The target is an EVE domain-containing protein from Bdellovibrionota, possibly just one domain of it.

Target sequence: MANTESRVLGMSRAAKNSEKSKSATQDDGTIGFWLIKSKPSCYSIEQFARDKKTLWTGIRNYQARNFMMTGMKSGDQFLFYHSNVESPGVFGVGYVVKPNQADPSALDQRGEQYDPRASHDHPVWFCAEVGYLGHLKHPLTLEEIKSIKELNGMALLRKGRRLSIQPVSEAEFSIILKSAGGLK

Starting minibinder: MSNLTKPEKKFLRRAEKAEERFQRLLKANGAGGVEAATKLFLLQLMIIYDNFLEDVKKEKKKKQ

Predicted structure:
């Protein structure tokens, strides 16, 4: 568990140094940005649009779990990325409704995501409830993302680690949105 | 000012940051991106407001 600020004019003068050293545990009013991967055969952006909201279950990497437990905040936004298709890429945008939820799929003994170490009183796996925001006007393929110099630092482009949940900077998010022509 | 509740202070801080981000989106995307920037801003504000209502509801239960 789970899971400091410049001040507005008219209240008092701000002590700005604490904002520069803030950790992820303090709510300075900003939102975070993410990329979440999904296979269309498992959960497509079309299904996401129909559902409006869903619990993003099935995360079984500890770093990805920790992103959903303590990294994400309600209101954060994310790029919806499709893998395992002819042209992998970002197809839409979603938001975090409620992070840090025990993952119920870990308790279903008949499911593929069952983990006998988890129990109601001692959860091991965590997920987030997420909501649909919109489709990109023009999906932005992985090939196109690689061609944009400003995106070279994205975790998506790193060799080796292929986490299904990755942090994205506000600048990276904005560049992808602009390159895609915005939302439908 | 000194009479703002914790939920109200949190709401105002979040709304201010949402507006600052909206301005950055407008600058980055130019005239062609106004619709997307506005949609993202309005959706962010809706989420902030929903969280505010939940926070107010929790404060009332604590005073019960």

All structures and changes in binding described here come from computation, not measurement.

Q: In round 1, do the binder mutations M1Q and K17W make the association less stable?

A: Yes, it is predicted to be far less stable. Binder Met1 has no consistent contact, while Lys17 rests against target Gly29 and Thr30. A bulky tryptophan may fit that loop poorly, but the variant cannot be placed reliably.

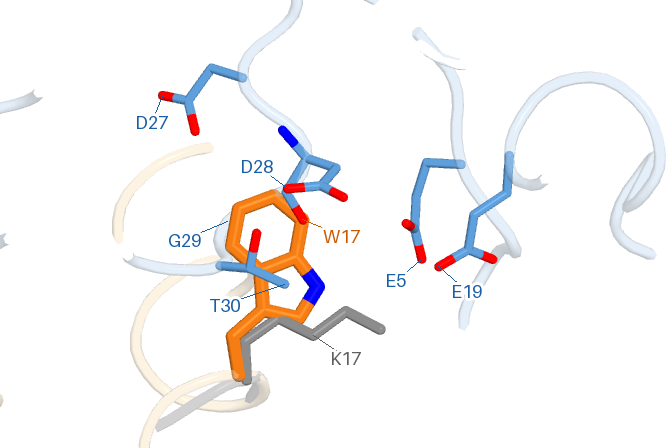
K17W is overlaid on the earlier pose near target Gly29 and Thr30, with the old side chain gray, the new one orange and target residues blue. These views use one predicted model apiece and draw its polar contacts as dashes; the text follows the consensus of the predictions, so the two can differ.

Q: Do E16Y and L40V render the binder less effective?

A: Yes, much less effective in the prediction, with no dependable pose. Binder Glu16 makes no steady contact, whereas Leu40 meets target Leu183. The shorter valine may fall short of this hydrophobic partner.

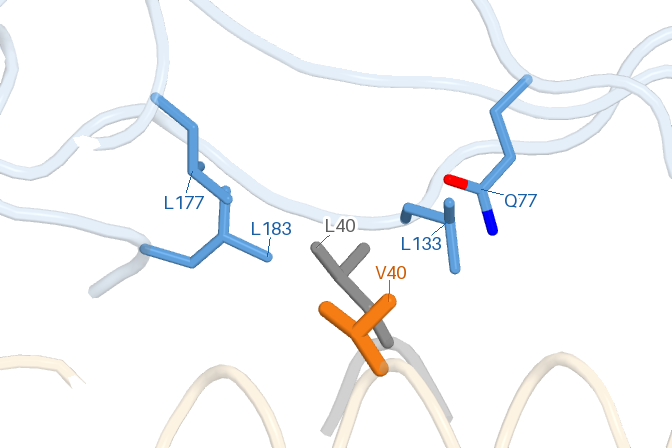
L40V is overlaid on the earlier pose near target Leu133 and Leu183.

Q: How do R21E and L43P look for binding?

A: Poor: predicted binding deteriorates sharply, and the pose is uncertain. Binder Arg21 lies against target Phe33 and hydrogen-bonds to Gln77, while binder Leu43 contacts target Leu133. Glutamate could repel target Glu170, and proline probably disrupts the binder's second helix.

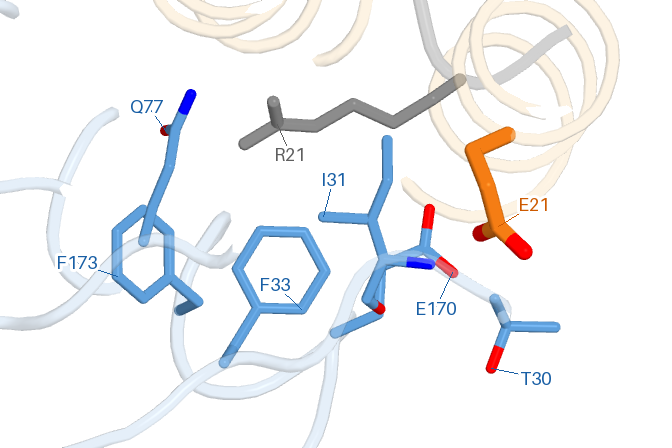
R21E is shown with target Phe33, Gln77 and Glu170.

Q: Would you rate R21K with L25S as positive, negative or null for affinity?

A: Strongly negative, by prediction, with no reliable placement. Lysine keeps the charge but lacks arginine's flat guanidinium group, which may suit target Phe33 and Gln77. Serine could also forfeit binder Leu25's contact with target Ser174.

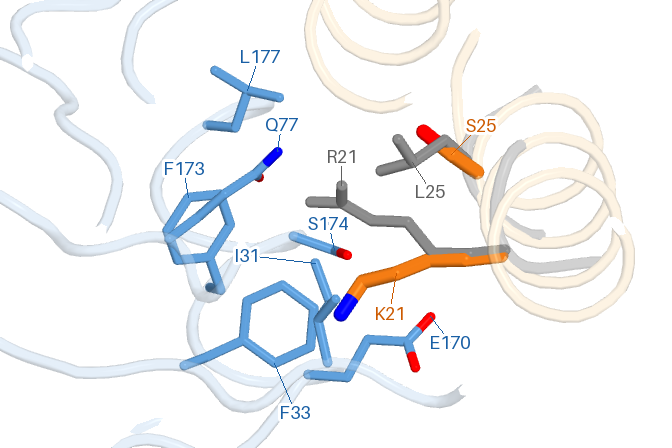
R21K and L25S are overlaid on the earlier pose near target Phe33, Gln77 and Ser174.

Q: Plainly, do K10H and R21M help or harm binding?

A: They harm predicted binding greatly, leaving the pose unresolved. Binder Lys10 only grazes target Asp27. Methionine cannot reproduce binder Arg21's hydrogen bond to target Gln77, which may be the bigger loss.

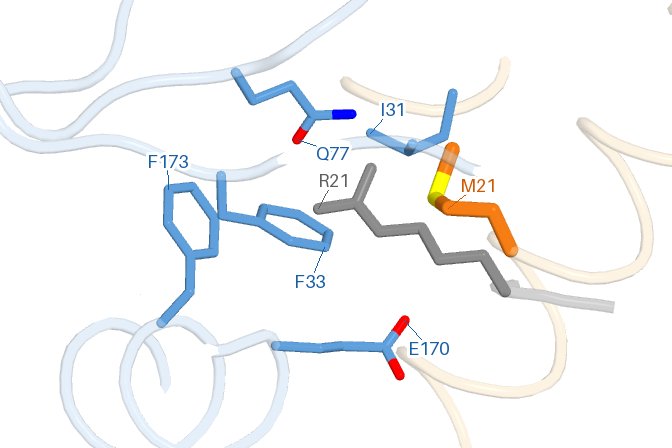
R21M is shown with target Phe33 and Gln77.

Q: Do R21Y and A28N make the association less stable?

A: No, the modelled association becomes more stable, and this variant replaces the starting design as the current lead. Binder Tyr21 keeps the contact with target Phe33 and the hydrogen bond to Gln77, and also reaches Ile31 and Glu170. A flat group with a polar edge seems to suit this spot. Binder Asn28 retains the backbone hydrogen bond to target Lys178.

The pose shifts too. Binder Arg14 trades its salt bridge with target Asp27 for a bond to Ser74's backbone, and binder Ala31 and Leu40 gain contacts with target Leu183 and Leu133, respectively. Binder Asn29 loosens from target Lys178, and binder Asn51 loses its bond to target Ser74. Neither mutation can take sole credit.

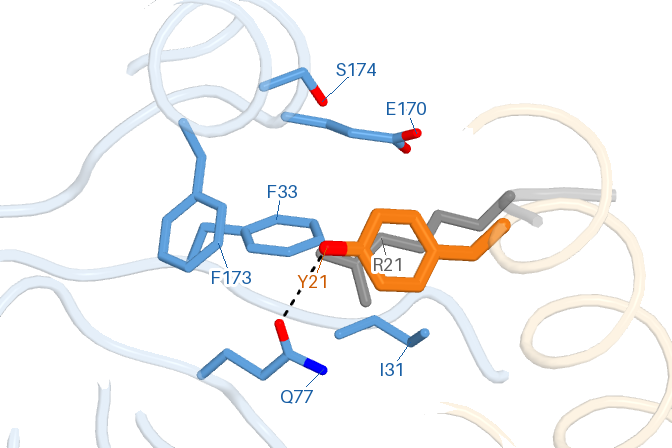
R21Y is shown with target Ile31, Phe33, Gln77 and Glu170.

Q: Do N28D and Q44R render the current lead less effective at binding?

A: Yes, far less effective, as computed. Binder Asp28 loses the backbone hydrogen bond to target Lys178, despite their opposite charges. Binder Arg44 keeps glutamine's contacts with target Ile31 and Gly75, so the visible loss is at position 28, though either mutation may contribute.

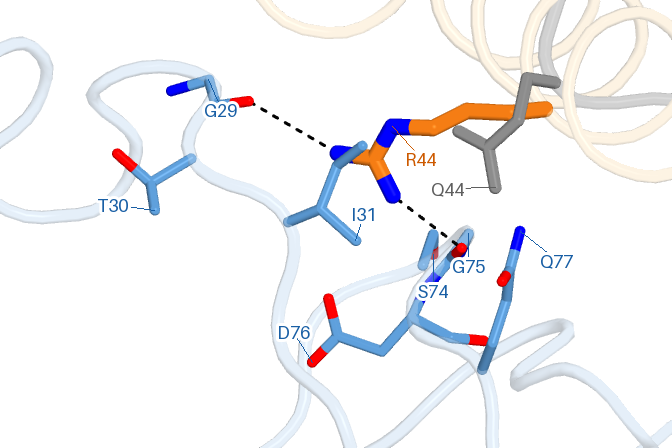
Q44R is shown with target Ile31 and Gly75.

Q: How do R13Y and Q44T look for binding?

A: Poor, with a large predicted decline. Binder Arg13 leans on target Asp28, and its tyrosine replacement bonds to that residue's backbone and meets target Gly29. Binder Thr44 bonds to target Gln77 but gives up both packing and a hydrogen bond at Gly75, suggesting that glutamine's reach is useful.

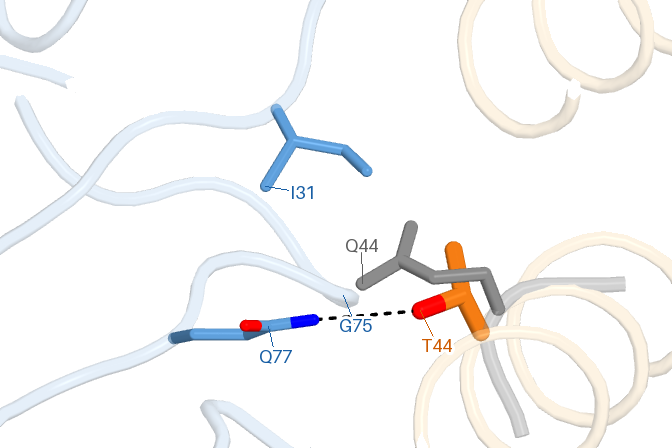
Q44T is shown with target Ile31, Gly75 and Gln77.

Q: Is A18E with G30K positive, negative or null for affinity?

A: Very negative, the prediction suggests, and no clear pose emerges. Binder Ala18 sits beside target Ile31, probably an awkward place for a charge. Binder Gly30 bonds backbone to backbone with target Lys178, from a loop whose shape may need glycine.

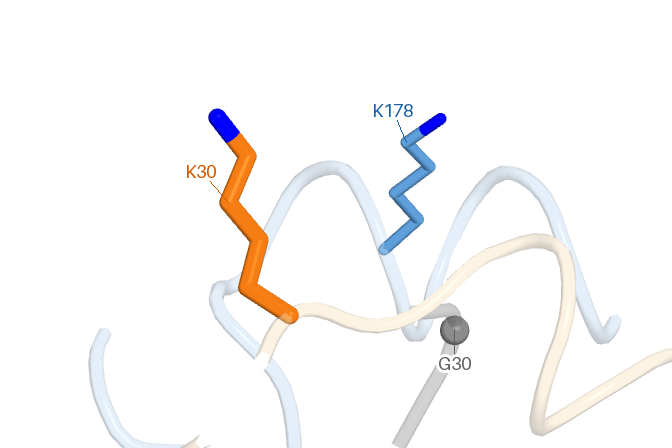
G30K is overlaid on the earlier pose near target Lys178.

Q: Put simply, do Y21K and Q44R help or harm?

A: They are expected to harm binding badly, and the new contacts are uncertain. Lysine removes the ring lying against target Ile31 and Phe33, while arginine replaces the glutamine bonded to target Gly75. Both new residues also appear in earlier losing rounds, but never alone.

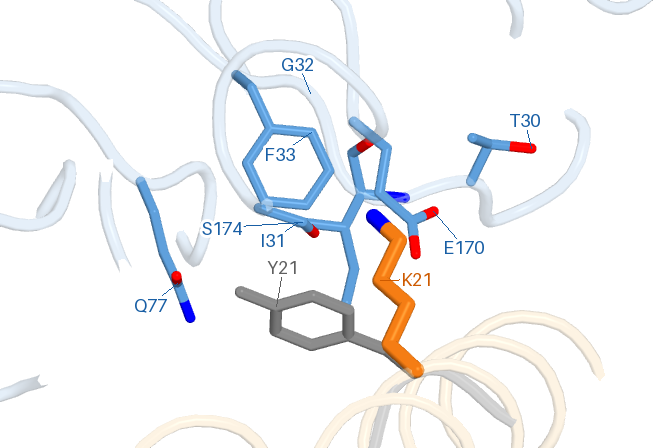
Y21K is overlaid on the earlier pose near target Ile31, Phe33 and Gln77.

Q: Do L25A and L43Y destabilize the association?

A: Yes, predicted stability falls steeply, with no trustworthy pose. Binder Leu25 only brushes target Leu177, but binder Leu43 nestles against target Tyr95 and Leu133, where tyrosine may be too large.

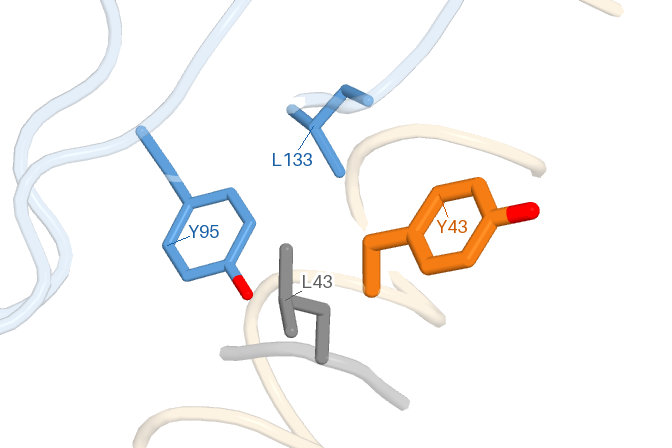
L43Y is shown with target Tyr95 and Leu133.

Q: Do N29K and Q44Y leave the binder less effective?

A: Yes, modelled binding is far weaker, and the placement is unclear. Binder Asn29 hardly reaches target Lys178, which a lysine could repel. A rigid ring replacing binder Gln44 may crowd target Ile31 and Gly75.

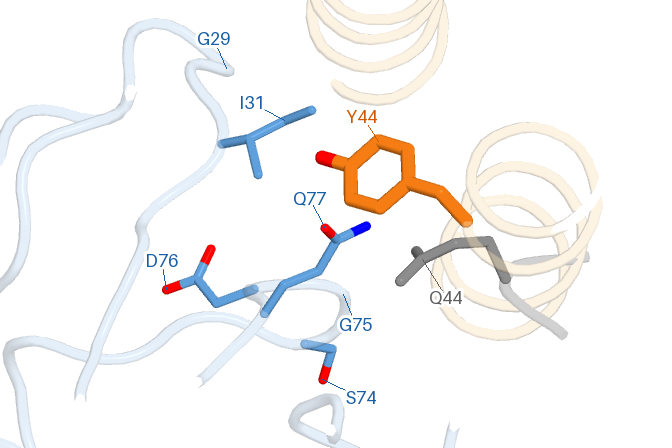
Q44Y is shown with target Ile31 and Gly75.

Q: How do R14K and N51D look for binding?

A: Poor: computed binding is much worse. Binder Lys14 loses arginine's hydrogen bond to the backbone of target Ser74, and binder Ala31 loses its backbone bond with target Leu183. Binder position 51 stays marginal beside target Ser74. Charge alone may therefore be insufficient at position 14.

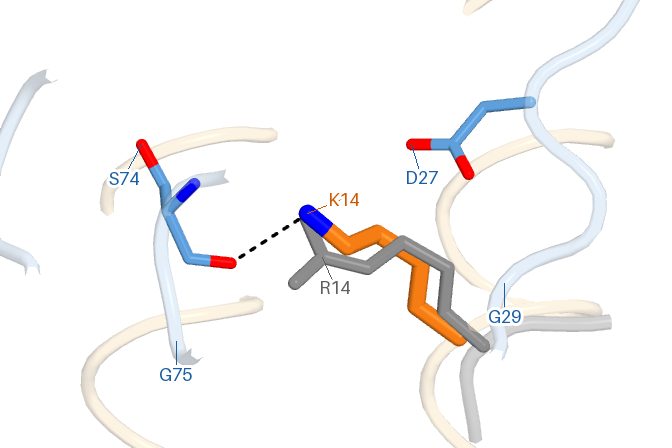
R14K is shown with target Asp27, Gly29 and Ser74.

Q: Do K10R and N29L rate as positive, negative or null for affinity?

A: Positive, according to the prediction, so both join the current lead. Binder position 10, previously without a steady partner, forms a salt bridge with target Asp27. Binder Leu29 settles against target Leu177 and Lys178, whose nonpolar carbons plausibly suit it better than asparagine. Binder Asn51 also regains its bond to target Ser74. Either mutation could drive the gain.

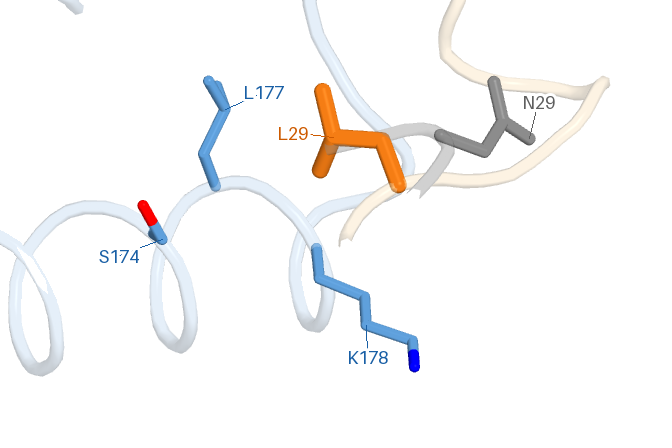
N29L is shown with target Leu177 and Lys178.

Q: In plain terms, do Y21R and I47V help or harm binding?

A: They help predicted binding, and both are kept. The restored binder Arg21 holds target Phe33 and Gln77 without tyrosine's extra contacts. Binder Val47 meets target Ser74, Gly75 and Tyr95, just as isoleucine does. The salt bridge to target Asp27 passes from binder Arg10 to Arg14, while binder Arg14 and Gln44 lose their bonds to the target backbone. These contacts do not clearly explain the improvement.

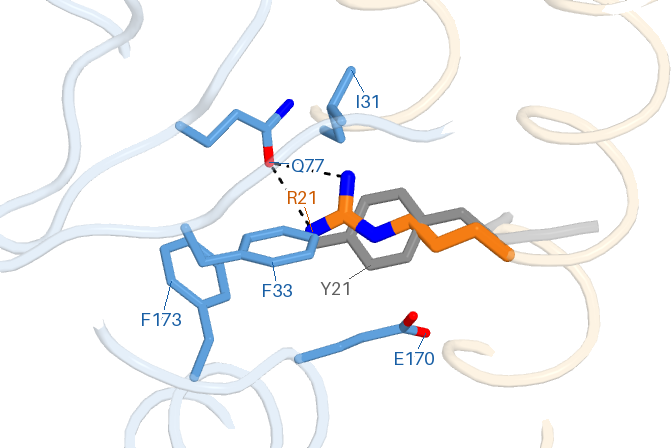
Y21R is shown with target Phe33 and Gln77.

This last variant is the best overall. It differs from the start by K10R, A28N, N29L and I47V, and is predicted to bind far better.

Final sequence: MSNLTKPEKRFLRRAEKAEERFQRLLKNLGAGGVEAATKLFLLQLMVIYDNFLEDVKKEKKKKQ

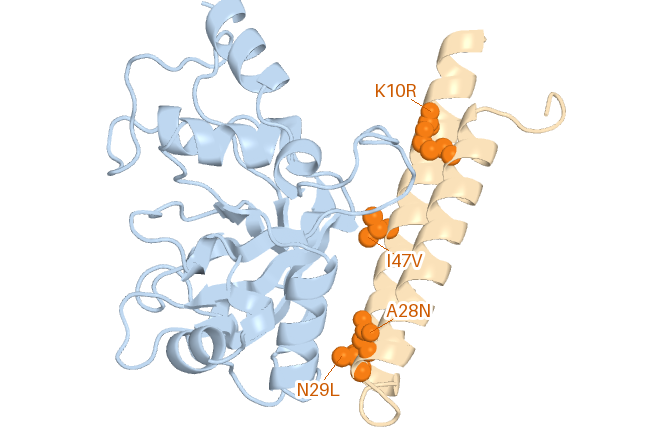
The final complex shows the target in pale blue and the binder in pale orange, with side chains that differ from the start as orange spheres.

On the binder's first helix, the predictions favor Arg13, Arg14 and Lys17 along the target's acidic loop from Asp27 to Thr30, and Arg24 opposite target Glu170. Position 21 does best with a flat, hydrogen-bonding side chain, arginine or tyrosine, against target Phe33 and Gln77. At the helix end, they favor neutral Asn28 bonding to target Ser174 and Lys178, and nonpolar Leu29 beside target Leu177.

On the second helix, they favor modest aliphatic side chains at binder positions 36, 40, 43 and 47, covering target Tyr95, Leu133 and Leu183. Binder Gln44 sits by target Ile31, and binder Asn51 bonds to target Ser74.

Because mutations come in pairs, the warnings are tentative. In the binder, the predictions disfavor lysine at 14, lysine, glutamate or methionine at 21, aromatic rings at 17, 43 or 44, shorter side chains at 40 or 44, new charges at 18, 28 to 30 or 44, and proline within a helix.